# A nanobody against a Chitinophaga DUF4907 protein

The target is a DUF4907 domain-containing protein from Chitinophaga, possibly one domain of it: MIKITKQRVFMIAGLLLLATILFQGWQRQQSAPAKMAVTGNIRLEPYAIGAGWGYRVYVNDRRFINQDQVPALSGKHVFANRDEAMRVGNLVVEKIRHQELPYVTIAELQALQVSAAVKE

The starting nanobody, numbered sequentially along its chain: QVQLQESGGGLVQAGGSLRLSCAASGSISNMLAIDWDRQAPGKQRELVATILFTGSIYYADSVKGRFTISRDNAKNTVYLQMNSLKPEDTAVYYCNALSFGRGQPLSQYWGQGTQVTVSS

Here is the predicted structure of the unmutated complex.
């Protein structure tokens, strides 16, 4: 029969306390904000919205852009189909990859044959 | 390199308001996005609000109608006005930016965070 002495109880309790402190310290470290510059992994996907389409751009698996309307136009215009949304989304991603602010102009929408911009 | 510093956190009663500020060390007009995230104890960090380089704004459903993000490019500062605060809004709030700092690749920069505590 193994008897638990007072000294062994202190040692076990001390080890459990130390383990708890280390685990809590490790948890706080995982929760601490990271000041880090990270080269972004950029992903583009289309999505359906209402009777039309939009696109999403992700950087490091965070949603960066949720474009539910054709940019640059007055009024609320969705992309008419998946291909239009992807053509504009690809232009946006390429501008980001070339370290440009990805503004989209009406001329670019017309060149990409986005139906909401091609009127005349 | 961009540095971000949050301020304006504190203790407030439920139903109250706080305004958070995120001061940037450089121009915010060239940033692709500036976000507010929050992290409650024991929970994953979540996106709260985003303002894009175009001025487009997104809110998480949990704060929509109660929180307002805005920016002042002259002061290089982004704000989060938090109204109708609830105990579940208790968290550390982080400002972060997505930018091409001085010809660098696309990078994400984080502030140190500011504590918001909402008592019932």
């Amino acid at each position: 029969m193994i008897k638990i002495t007072k000294q062994r109880v202190f040692m076990i309790a001390g080890l459990l306390l130390l383990a708890t402190i280390l685990f809590q310290g490790w948890q706080r470290q995982q929760s601490a904000p990271a000041k880090m510059a990270v080269t972004g992994n950029i992903r583009l996907e289309p999505y359906a919205i209402g009777a039309g389409w939009g696109y999403r751009v992700y950087v490091n698996d965070r949603r960066f852009i949720n474009q539910d309307q054709v940019p640059a136009l007055s009024g609320k215009h969705v992309f008419a189909n998946r291909d239009e949304a992807m053509r504009v989304g690809n232009l946006v991603v390429e501008k980001i990859r070339h370290q440009e602010l990805p503004y989209v102009t009406i001329a670019e929408l017309q060149a990409l044959q986005v139906s909401a911009a091609v009127k005349e | 390199q961009v540095q971000l510093q949050e301020s304006g956190g504190g203790l407030v009663q439920a139903g109250g308001s706080l305004r958070l500020s995120c001061a940037a060390s450089g121009s915010i007009s060239n940033m692709l996005a500036i976000d507010w995230d929050r992290q409650a104890p024991g929970k994953q960090r979540e996106l709260v609000a985003t303002i894009l380089f175009t001025g487009s704004i997104y809110y998480a459903d949990s704060v929509k109608g109660r929180f307002t993000i805005s920016r002042d490019n002259a002061k290089n500062t982004v704000y989060l006005q938090m109204n109708s605060l609830k105990p579940e809004d208790t968290a550390v709030y982080y400002c972060n930016a997505l930018s091409f700092g001085r010809g660098q690749p696309l990078s994400q920069y984080w502030g140190q965070g500011t504590q918001v505590t909402v008592s019932s």

All structures here are modeled, so every effect on binding is a prediction rather than a measurement.

## The CDR3 loop

The first step, L106P/S107G in the binder's CDR3, sends computed binding sharply down. In the parent sequence, L106 rests on target V59 and S107 grazes target A37 and V38, but the variant cannot be placed reliably. Proline removes a backbone NH and glycine adds flexibility, so either could unsettle this stretch.

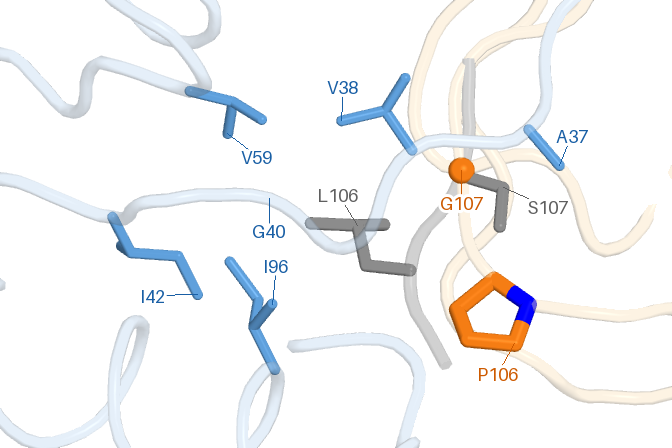
L106P/S107G overlaid on the parent pose near target A37, V38 and V59, with old side chains gray, new ones orange and target residues blue. Throughout, dashed lines are the polar contacts of just the one model drawn; some don't hold up in repeat predictions, and the text doesn't count them.

G103Q/P105L is expected to hurt badly. Binder G103 has no lasting contact, while P105 lies against target T39. No convincing complex emerges, perhaps because the loop's shape depends on the glycine or the proline.

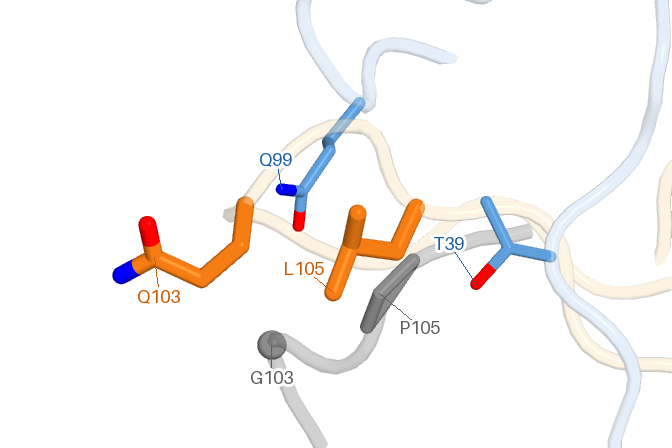
G103Q/P105L overlaid on the parent pose near target T39 and Q99.

L106I is predicted to bind more tightly and becomes the parent sequence. Where leucine meets target V59, isoleucine also reaches I42 and I96, and its backbone hydrogen-bonds to that of target G40. Its β-branched side chain favors an extended backbone, which plausibly suits both the pairing and the hydrophobic patch. Nearby, binder F100 picks up target L101 as binder L32 lets it go, and the backbone of binder G101 bonds to target Q99.

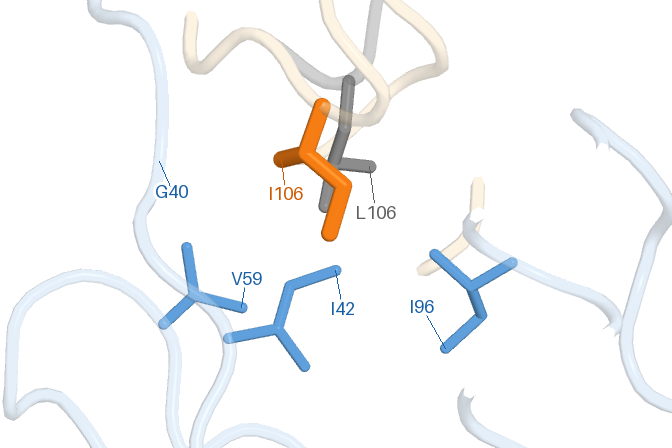
L106I with target G40, I42, V59 and I96.

## The F64 face and its flanks

F53L/Q108Y ranks far worse and leaves the binding mode uncertain. In the parent sequence, F53 of CDR2 covers target L101, P102 and Y103, and Q108 of CDR3 pairs backbone to backbone with target V38. Losing the ring at 53 could be costly, though this step cannot separate the two changes.

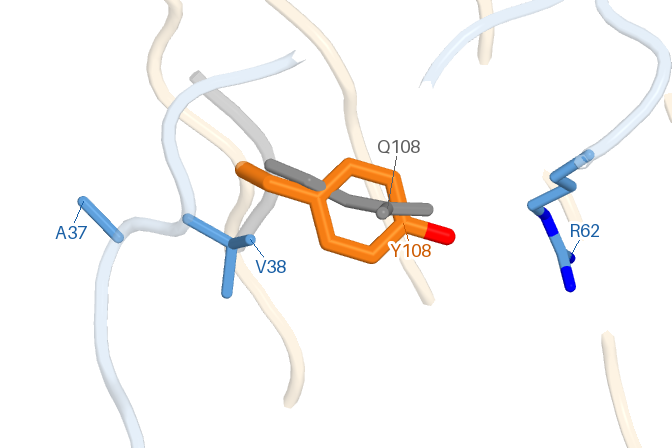
Q108Y overlaid on the parent pose near target A37, V38 and R62.

Computed binding also falls steeply with A33M/G101H, which yields no dependable pose. Binder A33, in CDR1, sits against target F64, and binder G101 reaches target Q99 through its backbone. Both are tiny residues, and either site may lack room for a larger one.

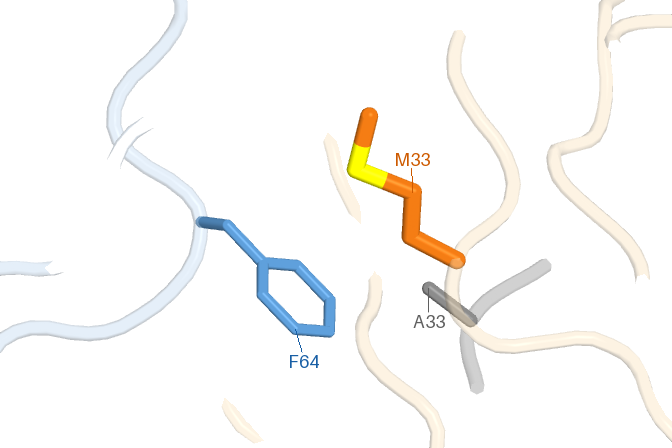
A33M beside target F64.

L52I/F53Y, in CDR2, is predicted to be beneficial and is carried forward. I52 stays on target F64, as leucine did. Y53 keeps the packing on target L101, P102 and Y103, adds F64 and I65, and hydrogen-bonds to the backbone of P102, while its own backbone bonds to Y103. A ring with a polar tip seems well suited to a hydrophobic surface with exposed backbone, but I52 may share the credit.

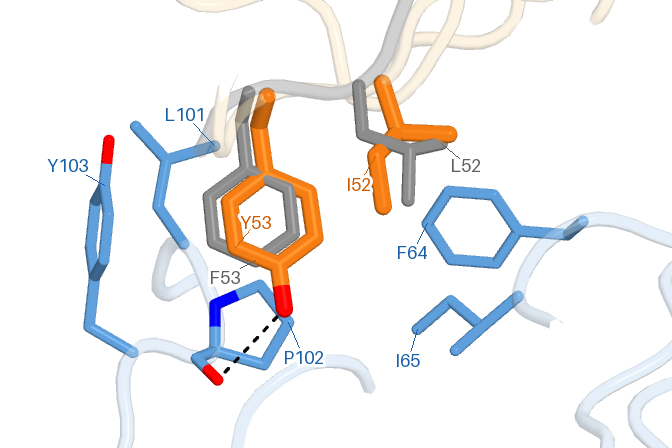
L52I/F53Y with target F64, I65, L101, P102 and Y103.

## The T39 edge and R62

Q104R is predicted to be neutral, so the parent sequence keeps its glutamine. Both residues lie on target T39 and make a backbone hydrogen bond to target Q99. Arginine adds a hydrogen bond to T39, which may do little more than replace one with water.

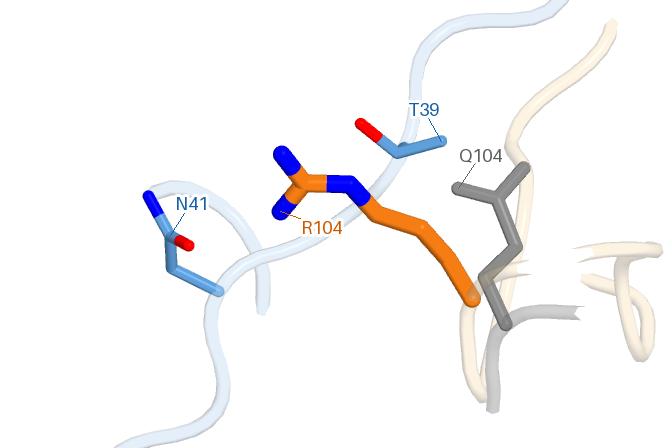
Q104R near target T39 and N41, with the parent overlaid on the new pose.

With D35Y/Q104N, the nanobody is predicted to bind far more weakly, and its placement becomes doubtful. Binder D35 forms a salt bridge with target R62 that a bulky, uncharged tyrosine cannot reproduce. That is the likelier problem, although shortening binder Q104 could also disturb its contacts with target T39 and Q99.

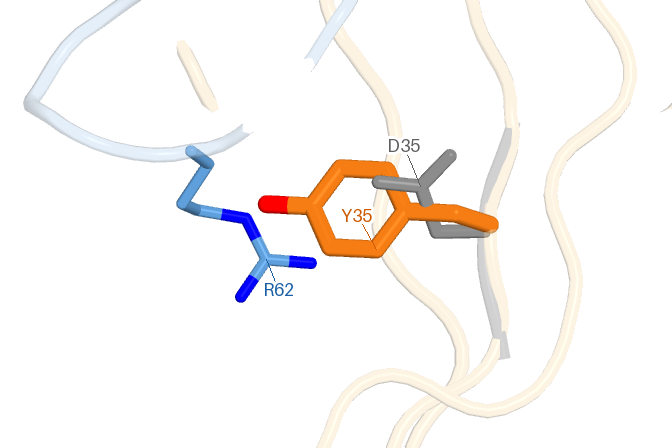
D35Y overlaid on the parent pose beside target R62.

## Across the CDR loops

L32F/F100Y is expected to hurt severely. Binder L32 leans on target F64, and binder F100 lies across target I96, Q99, E100 and L101. Both changes add bulk at occupied sites, so crowding may be why the model finds no clear fit.

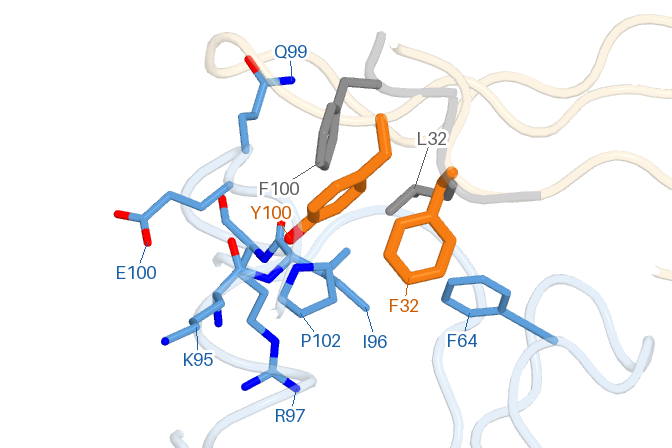
L32F/F100Y overlaid on the parent pose near target F64, I96, Q99, E100 and P102.

Y53F/L98R ranks much worse, again without a trustworthy complex. Reverting binder 53 removes the hydroxyl near the backbone of target P102, but earlier designs bind with phenylalanine there in the models. Suspicion therefore falls more on L98R, which puts a charge where CDR3 meets the hydrophobic target residues V59 and F64.

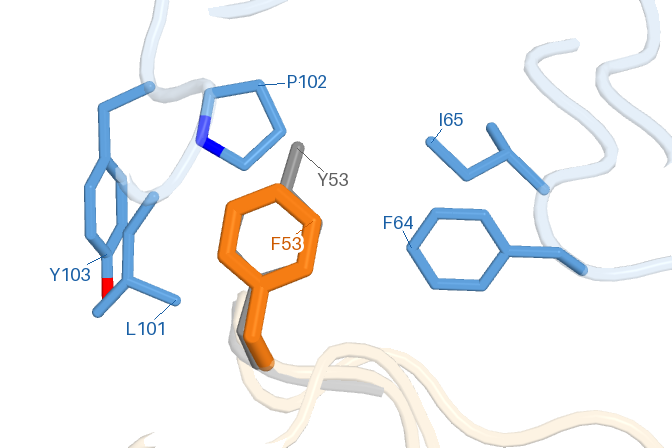
Y53F overlaid on the parent pose near target F64, I65, L101, P102 and Y103.

S107A alone is predicted to be strongly deleterious. Binder S107 makes no persistent contact in the parent sequence, so the contacts do not explain why the variant has no reliable pose. The hydroxyl might support CDR3's own conformation.

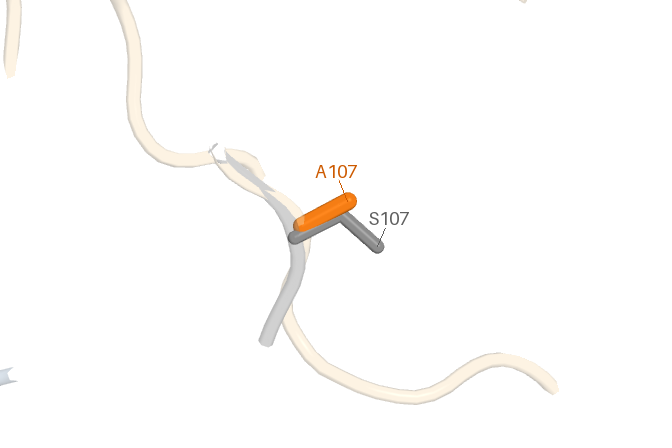
S107A overlaid on the parent pose, with no target residue close enough to draw.

Computed binding drops heavily for Y53R/Y58W, and the docking is unresolved. Arginine replaces the CDR2 ring that spans target F64, I65 and L101 through Y103. Binder Y58 lies on target N66 and hydrogen-bonds to its backbone, a geometry tryptophan is unlikely to match. Either loss could matter.

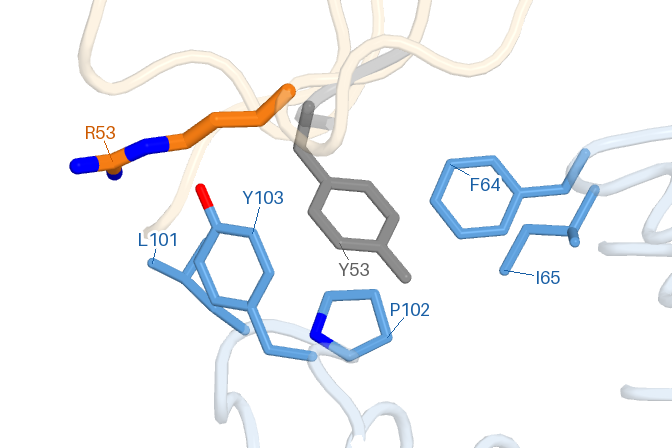
Y53R with target F64, I65, L101, P102 and Y103.

Y58I/P105V is predicted to bind much more weakly, with no settled orientation. Isoleucine cannot supply the side-chain hydrogen bond from binder Y58 to target N66, and valine replaces a proline that now touches target R97. Their separate effects are unknown.

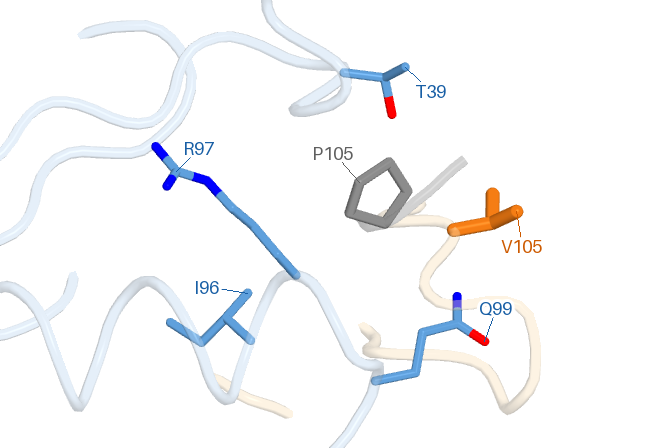
P105V overlaid on the parent pose near target T39, I96, R97 and Q99.

## The hydrophobic center

I52N/F100I ranks worse. Binder I100 keeps phenylalanine's partners, target I96 and Q99 through L101, but the polar N52 only skims target F64 and I65. The nanobody shifts: its Y53 leaves target F64, its I106 leaves target I42, and its G103 takes over the backbone bond to target Q99 from G101. New contacts, including a salt bridge from binder R102 to target E100, apparently cannot make up for the looser hydrophobic packing.

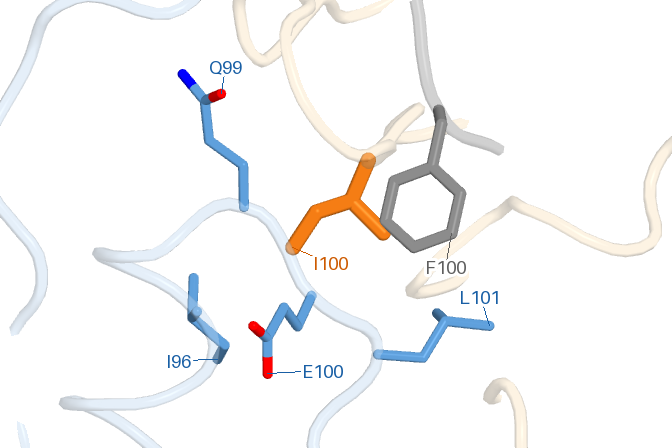
F100I with target I96, Q99, E100 and L101.

L98A/F100L is expected to hurt a great deal. Binder A98 no longer reaches target V59 and F64, and L100 moves from the I96 patch to target P102 and Y103 in a different binding mode. Shrinking both side chains probably removes packing that holds CDR3 in register.

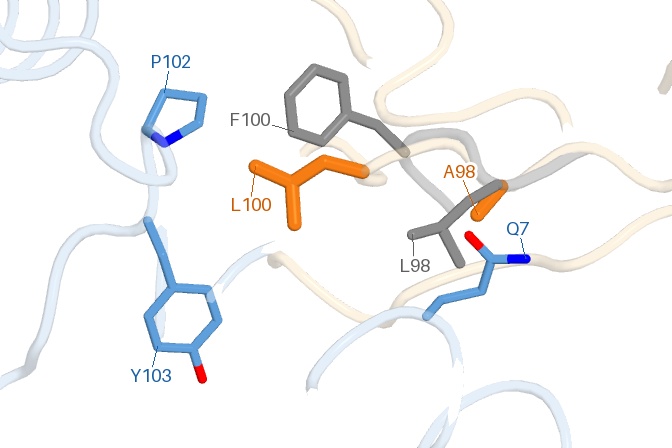
L98A/F100L with target Q7, P102 and Y103, with the parent overlaid on the new pose.

## The edges of the site

Computed binding goes up with P105N/Q108Y, and both changes enter the parent sequence. Binder N105 trades proline's contact with target R97 for one with T39, and its backbone bonds to target Q99 as binder G101 and Q104 give up that role. Binder Q108 only brushes target N60 and R62, whereas Y108 packs against V59 and R62 and hydrogen-bonds to the V59 backbone. Binder Y58 also gains target I65.

Asparagine has the backbone NH that proline lacks, but so do leucine and valine, so its polarity or their partner changes may account for the difference. Likewise, Q108Y's earlier poor showing may reflect F53L or the different background.

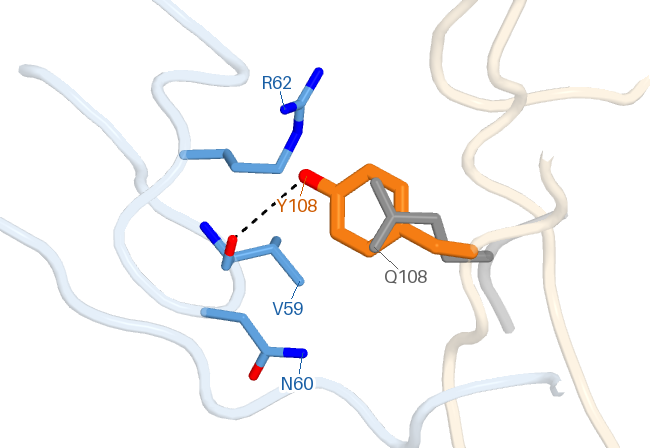
Q108Y near target V59, N60 and R62, with the parent overlaid on the new pose.

Y53A/S107N is predicted to be highly deleterious. Binder A53 retains only target L101, losing F64, P102, Y103 and the hydrogen bonds, while N107 moves from the fringe of target A37 and V38 onto K35. As the pose slides, binder Y58 loses its bond to target N66 and binder I106 its pairing with target G40. The missing ring is a natural explanation, but position 107 is sensitive too.

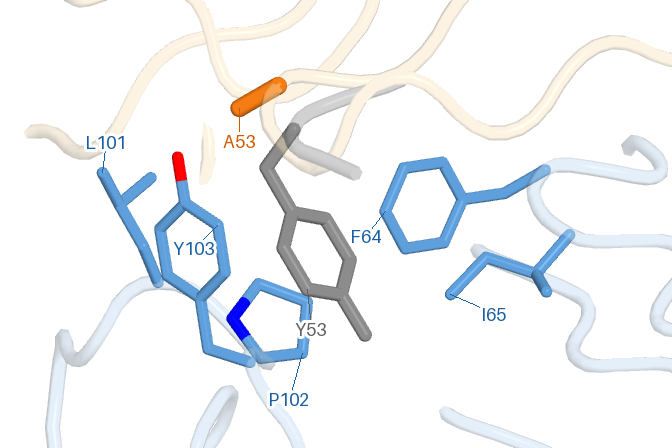
Y53A with target F64, I65, L101, P102 and Y103.

## The whole interface

The best design carries L52I/F53Y/P105N/L106I/Q108Y. It ranks far better than the start and has a confidently modeled interface.

Its sequence is: QVQLQESGGGLVQAGGSLRLSCAASGSISNMLAIDWDRQAPGKQRELVATIIYTGSIYYADSVKGRFTISRDNAKNTVYLQMNSLKPEDTAVYYCNALSFGRGQNISYYWGQGTQVTVSS

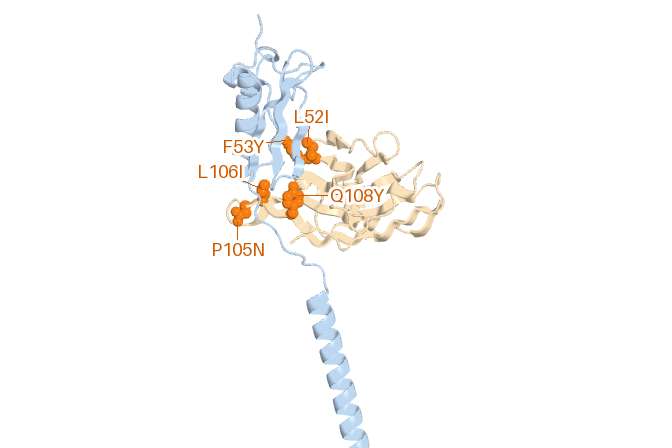
The final complex, with the target pale blue, the binder pale orange and side chains that differ from the start as orange spheres.

The predictions favor a close hydrophobic fit over target F64, V59 and I96. Binder L32, A33, I52 and L98 gather around F64, F100 lies on the I96 patch, and I106 reaches I42, V59 and I96 while pairing with the G40 backbone. L106I is the only gain traced to a single change.

Around that center, the models favor tyrosines at binder 53, 58 and 108, which combine packing with hydrogen bonds to the target backbone at P102, N66 and V59. Binder D35 and D37 supply negative charge for target R62, and N105 offers its backbone to target Q99. Binder 104 accepts glutamine or arginine.

The predictions argue against losing the ring at binder 53, replacing D35, Y58 or F100, enlarging 32, 33 or the CDR3 glycines, or putting small or polar residues at 52 and 98, although all of this rests on paired changes. They also favor keeping S107, despite how little it touches the target.